# Nanobody mutations at a helical patch on a response regulator receiver protein

The target is a response regulator receiver protein from Desulfovibrionaceae, possibly a single domain of a larger protein. The nanobody's site lies mostly on helices and ends in short stretches of loop, mixing hydrophobic side chains with charged ones.

Target sequence: MPRFLVVDDSSSARRFLQGILTPLGECDMAASGMEAVLSVARAMEDGWRYDAIFMDIMMPEVDGLTACRKIREMEAAAGLDFCDISRIVVISCLSDSGHVLDAQFESGADVYLTKPVEVGAVQEVLRNLGLSGEQLIGMDGEEF

Starting nanobody (VHH, 112 residues): EVQLVESGGGLVQAGGSLRLSCVASGITVSRRFLAWYRQPPGNERDWVATIVRDKTHYADSVKGRFTVSRDNAKNTLYLQMNSLEPEDTATYYCWDARNDIWGQGTLVTVSS

A model of the two together, with the target as the first chain:
């Protein structure tokens, strides 16, 4: 069962994504980049990892891009290869397109989504990442 | 307050050995995600070695020469460095991943 981390300082944004993700797997929440880094480090100390992290990049204190970079550093230092690292989906507004480009090249994010986040876009990202359940359950599953 | 203090750096001839220590306070080192990094003069910090839970990981450049370990009773992380080369010259830092806290560093100089 996939494990997800949703990182956004808005409680309504976190709950929106939770509604989409909870049917597919366990979903943890973080209200800041600092909380996200802590959650990832603790998961590794407990012997597991998140399959996907949804990261809003416009948070105060430790922003989402900084958090992505730190997460990638921890994964590299833990000897994780491409099969084992978390998928990072960055979420931002269109007006932050310069920041989005930086995130794709500097932070190691896998996917970019623009606000407002739509259910269909999230489902397509999960399908492309192999986390929609379709690939895990086979032909008889109810997901699509 | 979480604090990491490195020690054990110094001048050593090529082929020599040195053991670095990182004493932690405010956390316990048991099972914790801790790492050694190094910063050669004029360069960026490079990852050296990691210990998390019961597993260790090493950069290719130090495999077989360096060993990371911890002593839970002394709350201390170690880096045993053998067969030192001039390219190992750097300031060595320990890092607590959970809090993103670094020590102040300890300088290692390997002379030819």
């Amino acid at each position: 069962m996939p494990r997800f981390l949703v990182v956004d300082d808005s409680s309504s944004a976190r709950r929106f994504l939770q509604g989409i993700l909870t049917p597919l797997g366990e979903c943890d929440m973080a209200a800041s980049g600092m909380e996200a880094v802590l959650s990832v480090a603790r998961a590794m100390e407990d012997g597991w990892r998140y399959d996907a992290i949804f990261m809003d990049i416009m948070m105060p204190e430790v922003d989402g891009l900084t958090a992505c970079r730190k997460i990638r550093e921890m994964e590299a230092a833990a000897g994780l290869d491409f099969c084992d690292i978390s998928r990072i989906v960055v979420i931002s507004c269109l007006s932050d397109s310069g920041h989005v480009l930086d995130a794709q090249f500097e932070s190691g994010a896998d996917v970019y989504l623009t606000k407002p986040v739509e259910v269909g876009a999230v489902q397509e990202v999960l399908r492309n990442l192999g986390l929609s359940g379709e690939q895990l359950i086979g032909m008889d599953g109810e997901e699509f | 307050e979480v604090q990491l203090v490195e020690s054990g750096g110094g001048l050593v001839q090529a082929g020599g050995s040195l053991r670095l220590s990182c004493v932690a306070s405010g956390i316990t080192v048991s099972r914790r995600f801790l790492a050694w990094y190094r910063q050669p003069p004029g360069n960026e910090r490079d990852w050296v070695a990691t210990i998390v839970r019961d597993k260790t990981h090493y950069a290719d450049s130090v495999k077989g020469r360096f060993t990371v370990s911890r002593d839970n009773a002394k709350n201390t992380l170690y880096l045993q460095m053998n067969s030192l080369e001039p390219e190992d010259t750097a300031t060595y830092y320990c890092w607590d991943a959970r809090n993103d806290i670094w020590g102040q560093g300890t300088l290692v100089t390997v002379s030819s």

Numbering runs sequentially along each chain, not by an antibody scheme. On the target, one side of the site includes Leu38, Ala41, Met44, Glu45, Asp46 and Gly47. The other includes Lys70, Glu73, Met74, Ala77, Ala78 and Gly79.

Every structure and outcome here comes from prediction, with no affinity measured. All mutations are in the nanobody, and each mutant is made from and compared with the running best, initially the starting sequence.

## CDR1 and CDR3 around target Glu45

The mutant p.Phe33Leu ranks lower than the start. In CDR1, Phe33 lies against the target's Met44, Glu45, Met74, Ala77 and Ala78, bridging both sides of the site, while its backbone hydrogen-bonds to Glu45. With leucine, the complex cannot be modelled reliably. Leucine is still hydrophobic, so the ring's size and flat shape may be what matters.

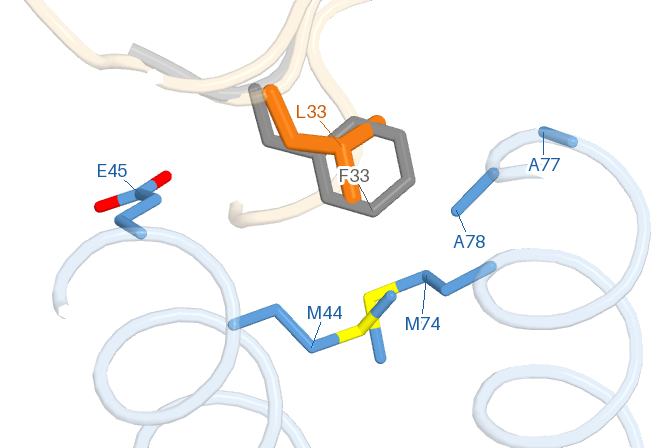
The p.Phe33Leu mutation near target Met44, Glu45, Met74, Ala77 and Ala78, with the old side chain gray, the new one orange and target residues blue. Each close-up shows one of several predicted models, with close polar atoms joined by dashes; only those that persist from model to model count as bonds in the text.

The pair p.His57Asn + p.Arg98Phe is computed to be unfavorable. His57 in CDR2 hydrogen-bonds to the backbone of target Ala78 and rests against Ala78 and Gly79. Arg98 in CDR3 touches target Leu38 and forms a salt bridge with Glu45, which phenylalanine cannot do. No dependable binding mode emerges, and either mutation could be responsible.

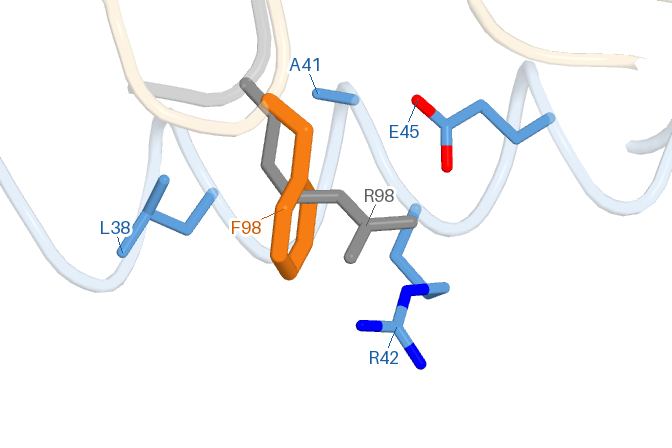
The p.Arg98Phe mutation beside target Leu38, Ala41, Arg42 and Glu45.

On its own, p.Arg98Leu also ranks lower, and the nanobody's placement becomes uncertain. Leucine could in principle keep a hydrophobic contact with target Leu38, but it offers Glu45 no charge. This suggests that arginine's polar tip matters as well as its greasy stem.

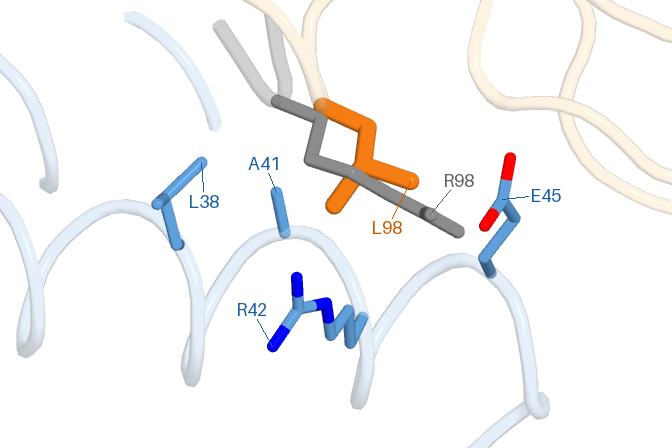
The p.Arg98Leu mutation with target Leu38, Ala41, Arg42 and Glu45.

Back in CDR1, p.Phe33Arg is computed to be unfavorable. A positive charge near target Glu45 sounds attractive, but most of the ring's neighbors are methionines and alanines. The model finds no trustworthy arrangement, plausibly because a flexible, charged chain covers that nonpolar surface poorly.

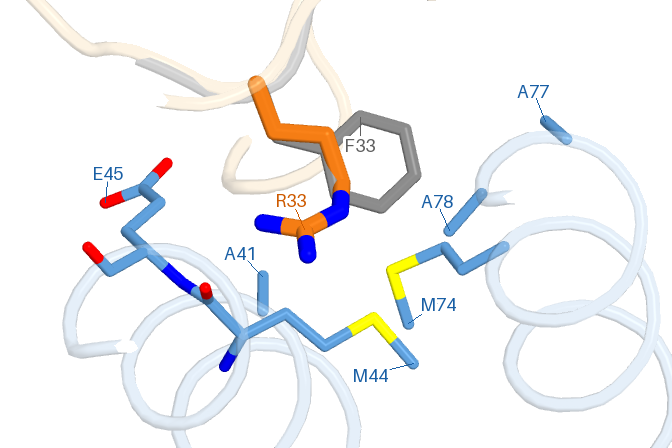
The p.Phe33Arg mutant overlaid on the earlier pose, near target Met44, Glu45, Met74 and Ala78.

## The target's Gly47 and Gly79 loops and the neighboring helices

With p.Arg53Tyr, the design ranks far higher. Arg53 in CDR2 hydrogen-bonds to the backbone of target Glu45 and Asp46, without forming a salt bridge to either. Tyrosine gives up those bonds but still lies along Glu45, Asp46 and Gly47. Elsewhere, nanobody Trp47 gains a hydrogen bond to the target's Ala77 backbone, and nanobody Val52 reaches target Met44. The benefit may therefore come from CDR2 and the adjoining framework seating better. Tyr53 is carried into the running best.

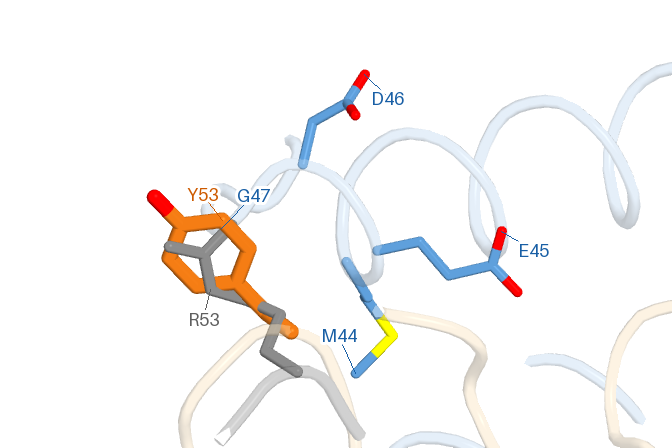
The p.Arg53Tyr mutation alongside target Met44, Glu45, Asp46 and Gly47.

The mutant p.Arg98Pro ranks far lower. In the running best, Arg98 touches target Leu38 and Ala41 and pairs with Glu45, whereas proline retains only Ala41. Nanobody Tyr37 gains a hydrogen bond to target Glu73, and Trp47 loses its bond to target Ala77. The missing salt bridge and shorter reach are likely costs, and proline may also constrain CDR3.

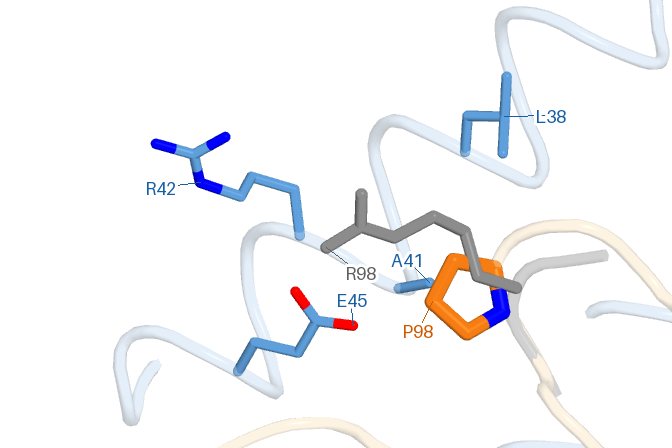
The p.Arg98Pro mutation facing target Leu38, Ala41, Arg42 and Glu45.

Combining p.Tyr53Phe + p.Trp95Phe is computed to be strongly unfavorable. Phe53 keeps target Asp46 and Gly47 but loses Glu45. In CDR3, Trp95 only grazes target Met74 and Ala77, and the smaller Phe95 makes no lasting contact. Nanobody Ala97 also loses Met74 and Trp47 loses its Ala77 hydrogen bond, although Arg98 gains contact with target Arg42. Thinner coverage of Met74 is a plausible cost, but the two mutations cannot be separated.

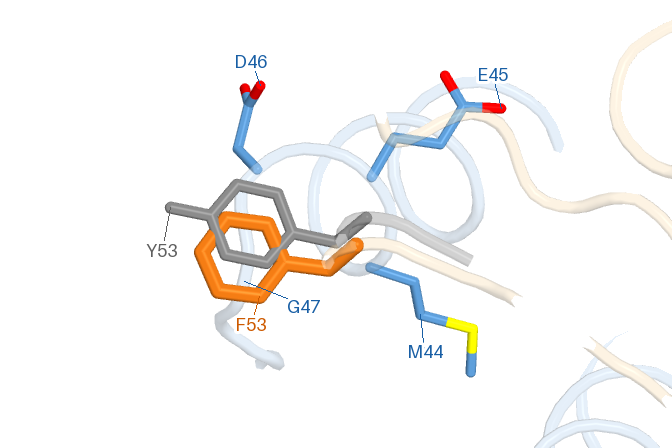
The p.Tyr53Phe mutation next to target Met44, Glu45, Asp46 and Gly47.

A large drop in rank follows p.Ser30Gly + p.His57Tyr. Nanobody position 30 has no persistent target contact as either serine or glycine. Tyr57 still touches target Ala78, but loses histidine's backbone hydrogen bond and its contact with Gly79. That makes position 57 the more visible suspect, though glycine could also loosen CDR1.

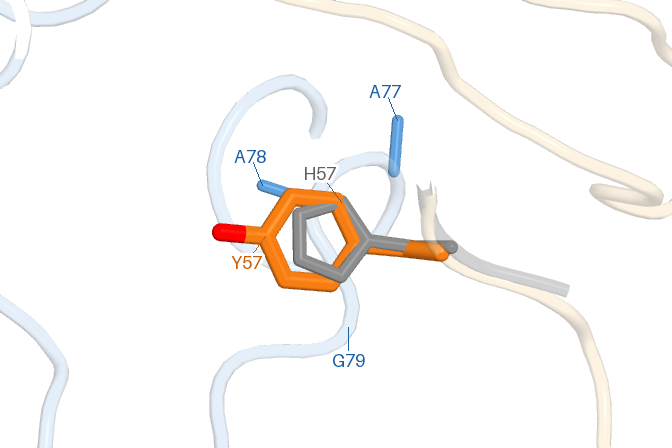
The p.His57Tyr mutation at target Ala77, Ala78 and Gly79.

The substitution p.Phe33Ile is computed to be very unfavorable, leaving no credible model of the complex. Isoleucine is hydrophobic but branches close to the backbone. Like leucine, it probably cannot span the distance from target Met44 to Met74 and Ala78 as the ring does.

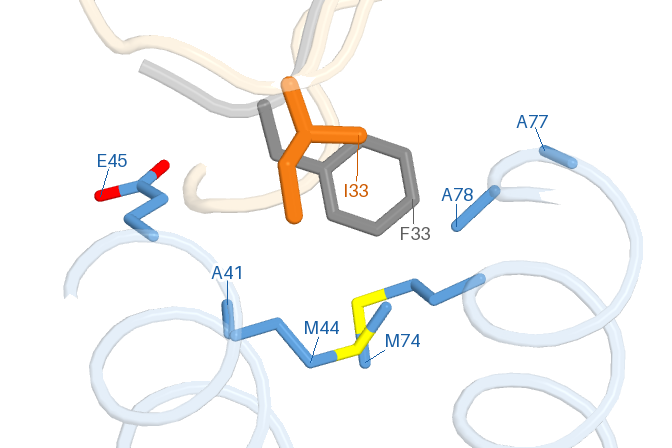
The p.Phe33Ile mutation among target Ala41, Met44, Glu45, Met74 and Ala78.

## The target's Lys70 and Met74 face and its surroundings

The mutant p.Asp100Trp ranks higher. Asp100 in CDR3 forms a salt bridge with target Lys70. Tryptophan trades that for broad contact with target Val37, Lys70, Glu73 and Met74. Nanobody Tyr37 gains a hydrogen bond to Glu73, while Trp47 loses its bond to target Ala77. Covering nonpolar surface, which can include the carbon stems of lysine and glutamate, seems to be worth more here than the charge pair. Trp100 joins Tyr53 in the running best.

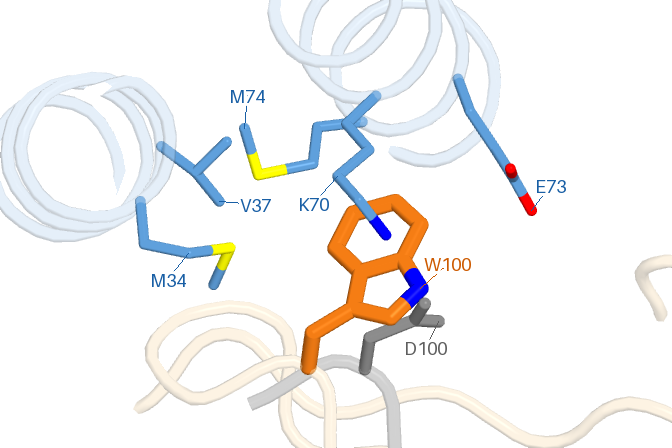
The p.Asp100Trp mutation with target Met34, Val37, Lys70, Glu73 and Met74.

Together, p.Val52Met + p.Arg98Lys rank far lower, and the docking becomes unreliable. Val52 sits against target Met44 and Glu45, where a longer methionine might not fit. Lysine keeps the positive charge but lacks the reach and forked hydrogen-bonding tip that arginine presents to Glu45. Either change could explain the result, so this does not establish that lysine alone is unsuitable.

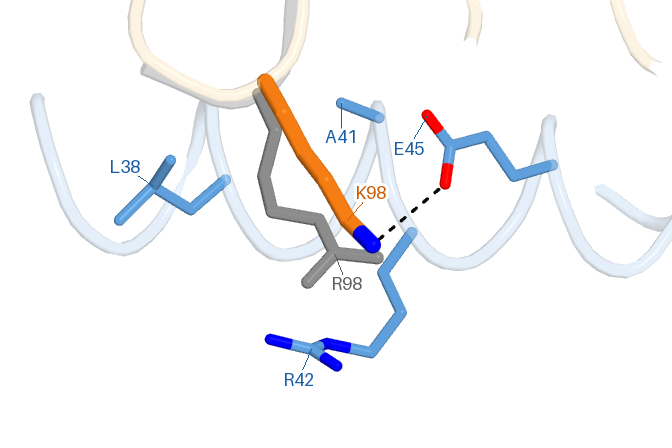
The p.Arg98Lys mutation near target Leu38, Ala41, Arg42 and Glu45.

The combination p.Arg32Asn + p.Thr50Lys is computed to be strongly unfavorable. Nanobody Arg32 only brushes target Glu45, whereas Thr50 in CDR2 rests on target Ala77 and hydrogen-bonds to its backbone. The mutant has no well-defined position on the target. Crowding by a long lysine is a reasonable guess, although Asn32 may contribute.

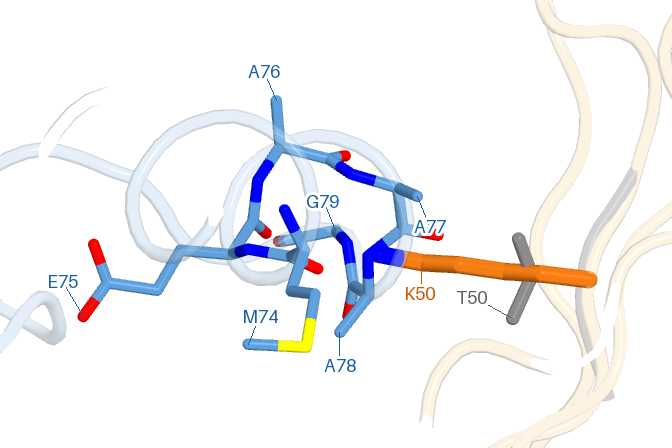
The p.Thr50Lys mutant superimposed on the earlier pose, near target Met74, Ala77, Ala78 and Gly79.

In the Trp100 background, p.Arg98Pro ranks lower than the running best. Proline again keeps target Ala41 while losing Leu38 and the Glu45 salt bridge. This time nanobody Arg31 gains a hydrogen bond to the Glu45 backbone, and nanobody Asp96 no longer sits close to that residue's like charge. Those shifts may soften the loss, but they do not make up for arginine.

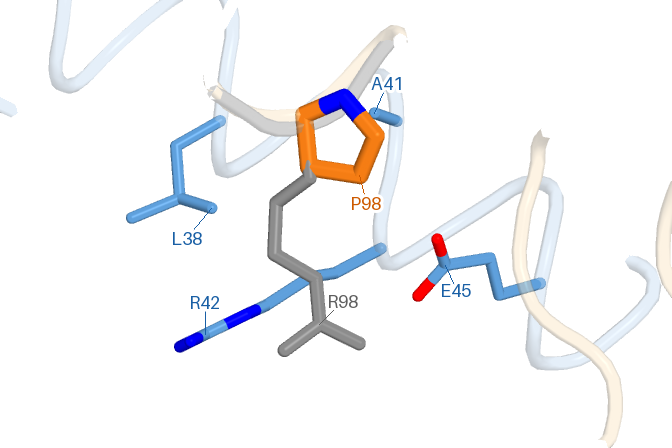
The p.Arg98Pro mutation beside target Leu38, Ala41, Arg42 and Glu45.

With p.Phe33Asp, the design ranks far lower and cannot be placed with confidence. In the running best, Phe33 touches target Ala41 as well as its original partners. Aspartate removes the ring and would put a negative charge beside target Glu45 in mostly nonpolar surroundings, both likely penalties.

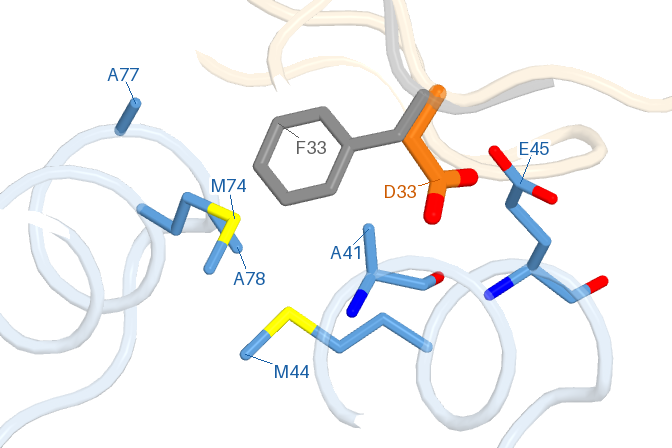
The p.Phe33Asp mutant laid over the earlier pose, among target Ala41, Met44, Glu45, Met74 and Ala78.

## CDR2 at target Ala77 and the CDR loops along the Glu45 helix

The pair p.Thr50Ser + p.Tyr53Asn is computed to be favorable. Serine keeps the hydrogen bond to the target's Ala77 backbone while shedding threonine's methyl group and its packing against Ala77. Asn53 only skims target Met44, Glu45 and Gly47, and nanobody Tyr37 now also leans on target Glu73. With less contact at both mutated positions, the gain has no clear explanation, and neither mutation can be credited alone. Both pass into the running best, showing that position 53 need not be aromatic in this background.

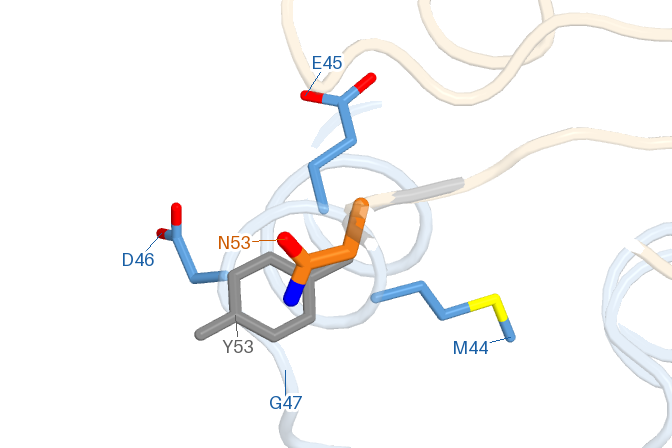
The p.Tyr53Asn mutation by target Met44, Glu45, Asp46 and Gly47.

The mutant p.Ser50Tyr ranks far lower, with no convincing bound arrangement. Tyrosine also has a hydroxyl, but carries it at the far end of a ring, poorly placed to copy serine's bond to target Ala77. Taken with the threonine, serine and lysine results, this suggests there is room only for a small side chain.

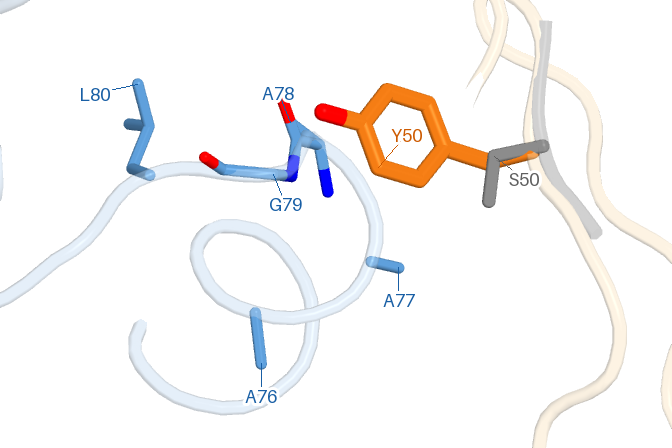
The p.Ser50Tyr mutant overlaid on the earlier pose, beside target Ala77, Ala78, Gly79 and Leu80.

In CDR1, p.Arg31Gly + p.Phe33Tyr is computed to be unfavorable. Tyr33 preserves phenylalanine's contacts and adds hydrogen bonds to the backbone of target Met74 and Ala78. Gly31, however, loses arginine's hydrogen bond to the target's Glu45 backbone and keeps only a faint contact there. That loss, a more flexible loop or the cost of burying a hydroxyl could each outweigh the new bonds. Tyr33 is not tested alone.

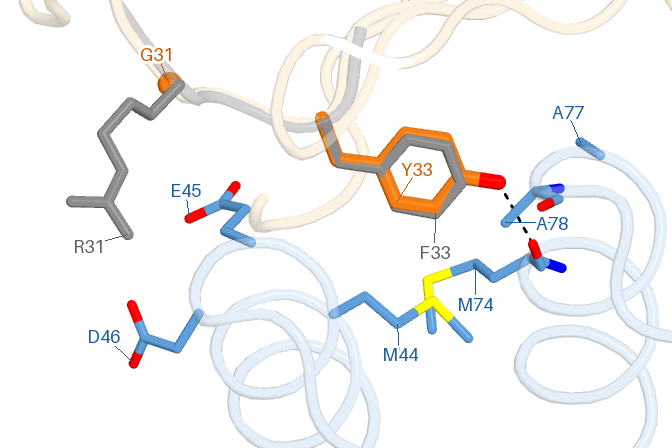
The p.Arg31Gly + p.Phe33Tyr mutations with target Met44, Glu45, Asp46, Met74, Ala77 and Ala78.

Applied to this running best, p.Arg98Leu ranks far lower. Arg98 here runs along target Leu38, Ala41 and Arg42 and pairs with Glu45. Leucine would remove the like-charge encounter with Arg42, yet the predicted complex again becomes unreliable. Arginine's salt bridge and reach appear to outweigh any repulsion.

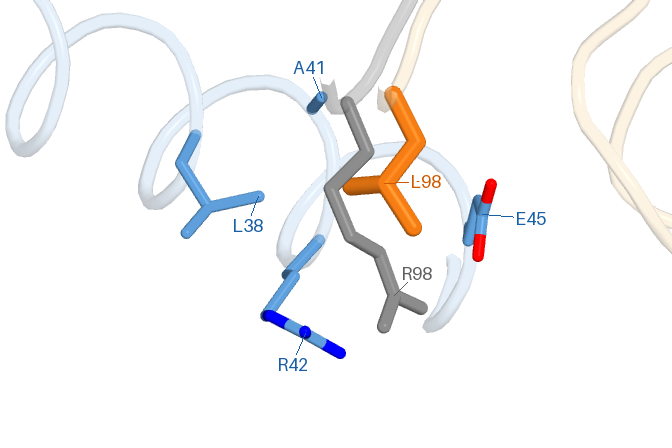
The p.Arg98Leu mutation facing target Leu38, Ala41, Arg42 and Glu45.

## The whole interface

The best design overall carries p.Thr50Ser + p.Arg53Asn + p.Asp100Trp, with position 53 having passed through tyrosine. It ranks far higher than the start, and its interface is predicted with confidence.

Final nanobody: EVQLVESGGGLVQAGGSLRLSCVASGITVSRRFLAWYRQPPGNERDWVASIVNDKTHYADSVKGRFTVSRDNAKNTLYLQMNSLEPEDTATYYCWDARNWIWGQGTLVTVSS

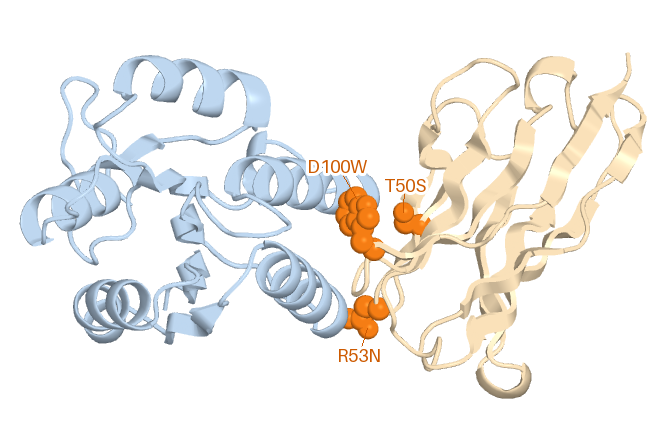
The final complex, with the target pale blue, the nanobody pale orange and side chains that differ from the start as orange spheres.

The predictions favor an interface built on nanobody Phe33, Arg98 and Trp100. Position 33 prefers an aromatic ring spanning target Met44, Met74, Ala77 and Ala78, with phenylalanine the best supported. Position 98 prefers arginine, lying along target Leu38 and Ala41 and pairing with Glu45. At position 100, a broad tryptophan over target Val37, Lys70, Glu73 and Met74 does better than an acid paired with Lys70.

Around these, the models favor a small hydroxyl side chain at position 50 for the target's Ala77 backbone. Position 53 is more permissive: tyrosine outranks arginine, and asparagine does well together with Ser50. Nanobody Arg31, Val52, His57 and Trp95 are sensible to keep, though each is changed only in double mutants.

The changes to avoid, on these predictions, are aliphatic or charged residues at 33, leucine or proline at 98, and bulk at 50. Extra hydrogen bonds alone are a poor guide, since designs here can rank higher while losing them and lower while gaining them.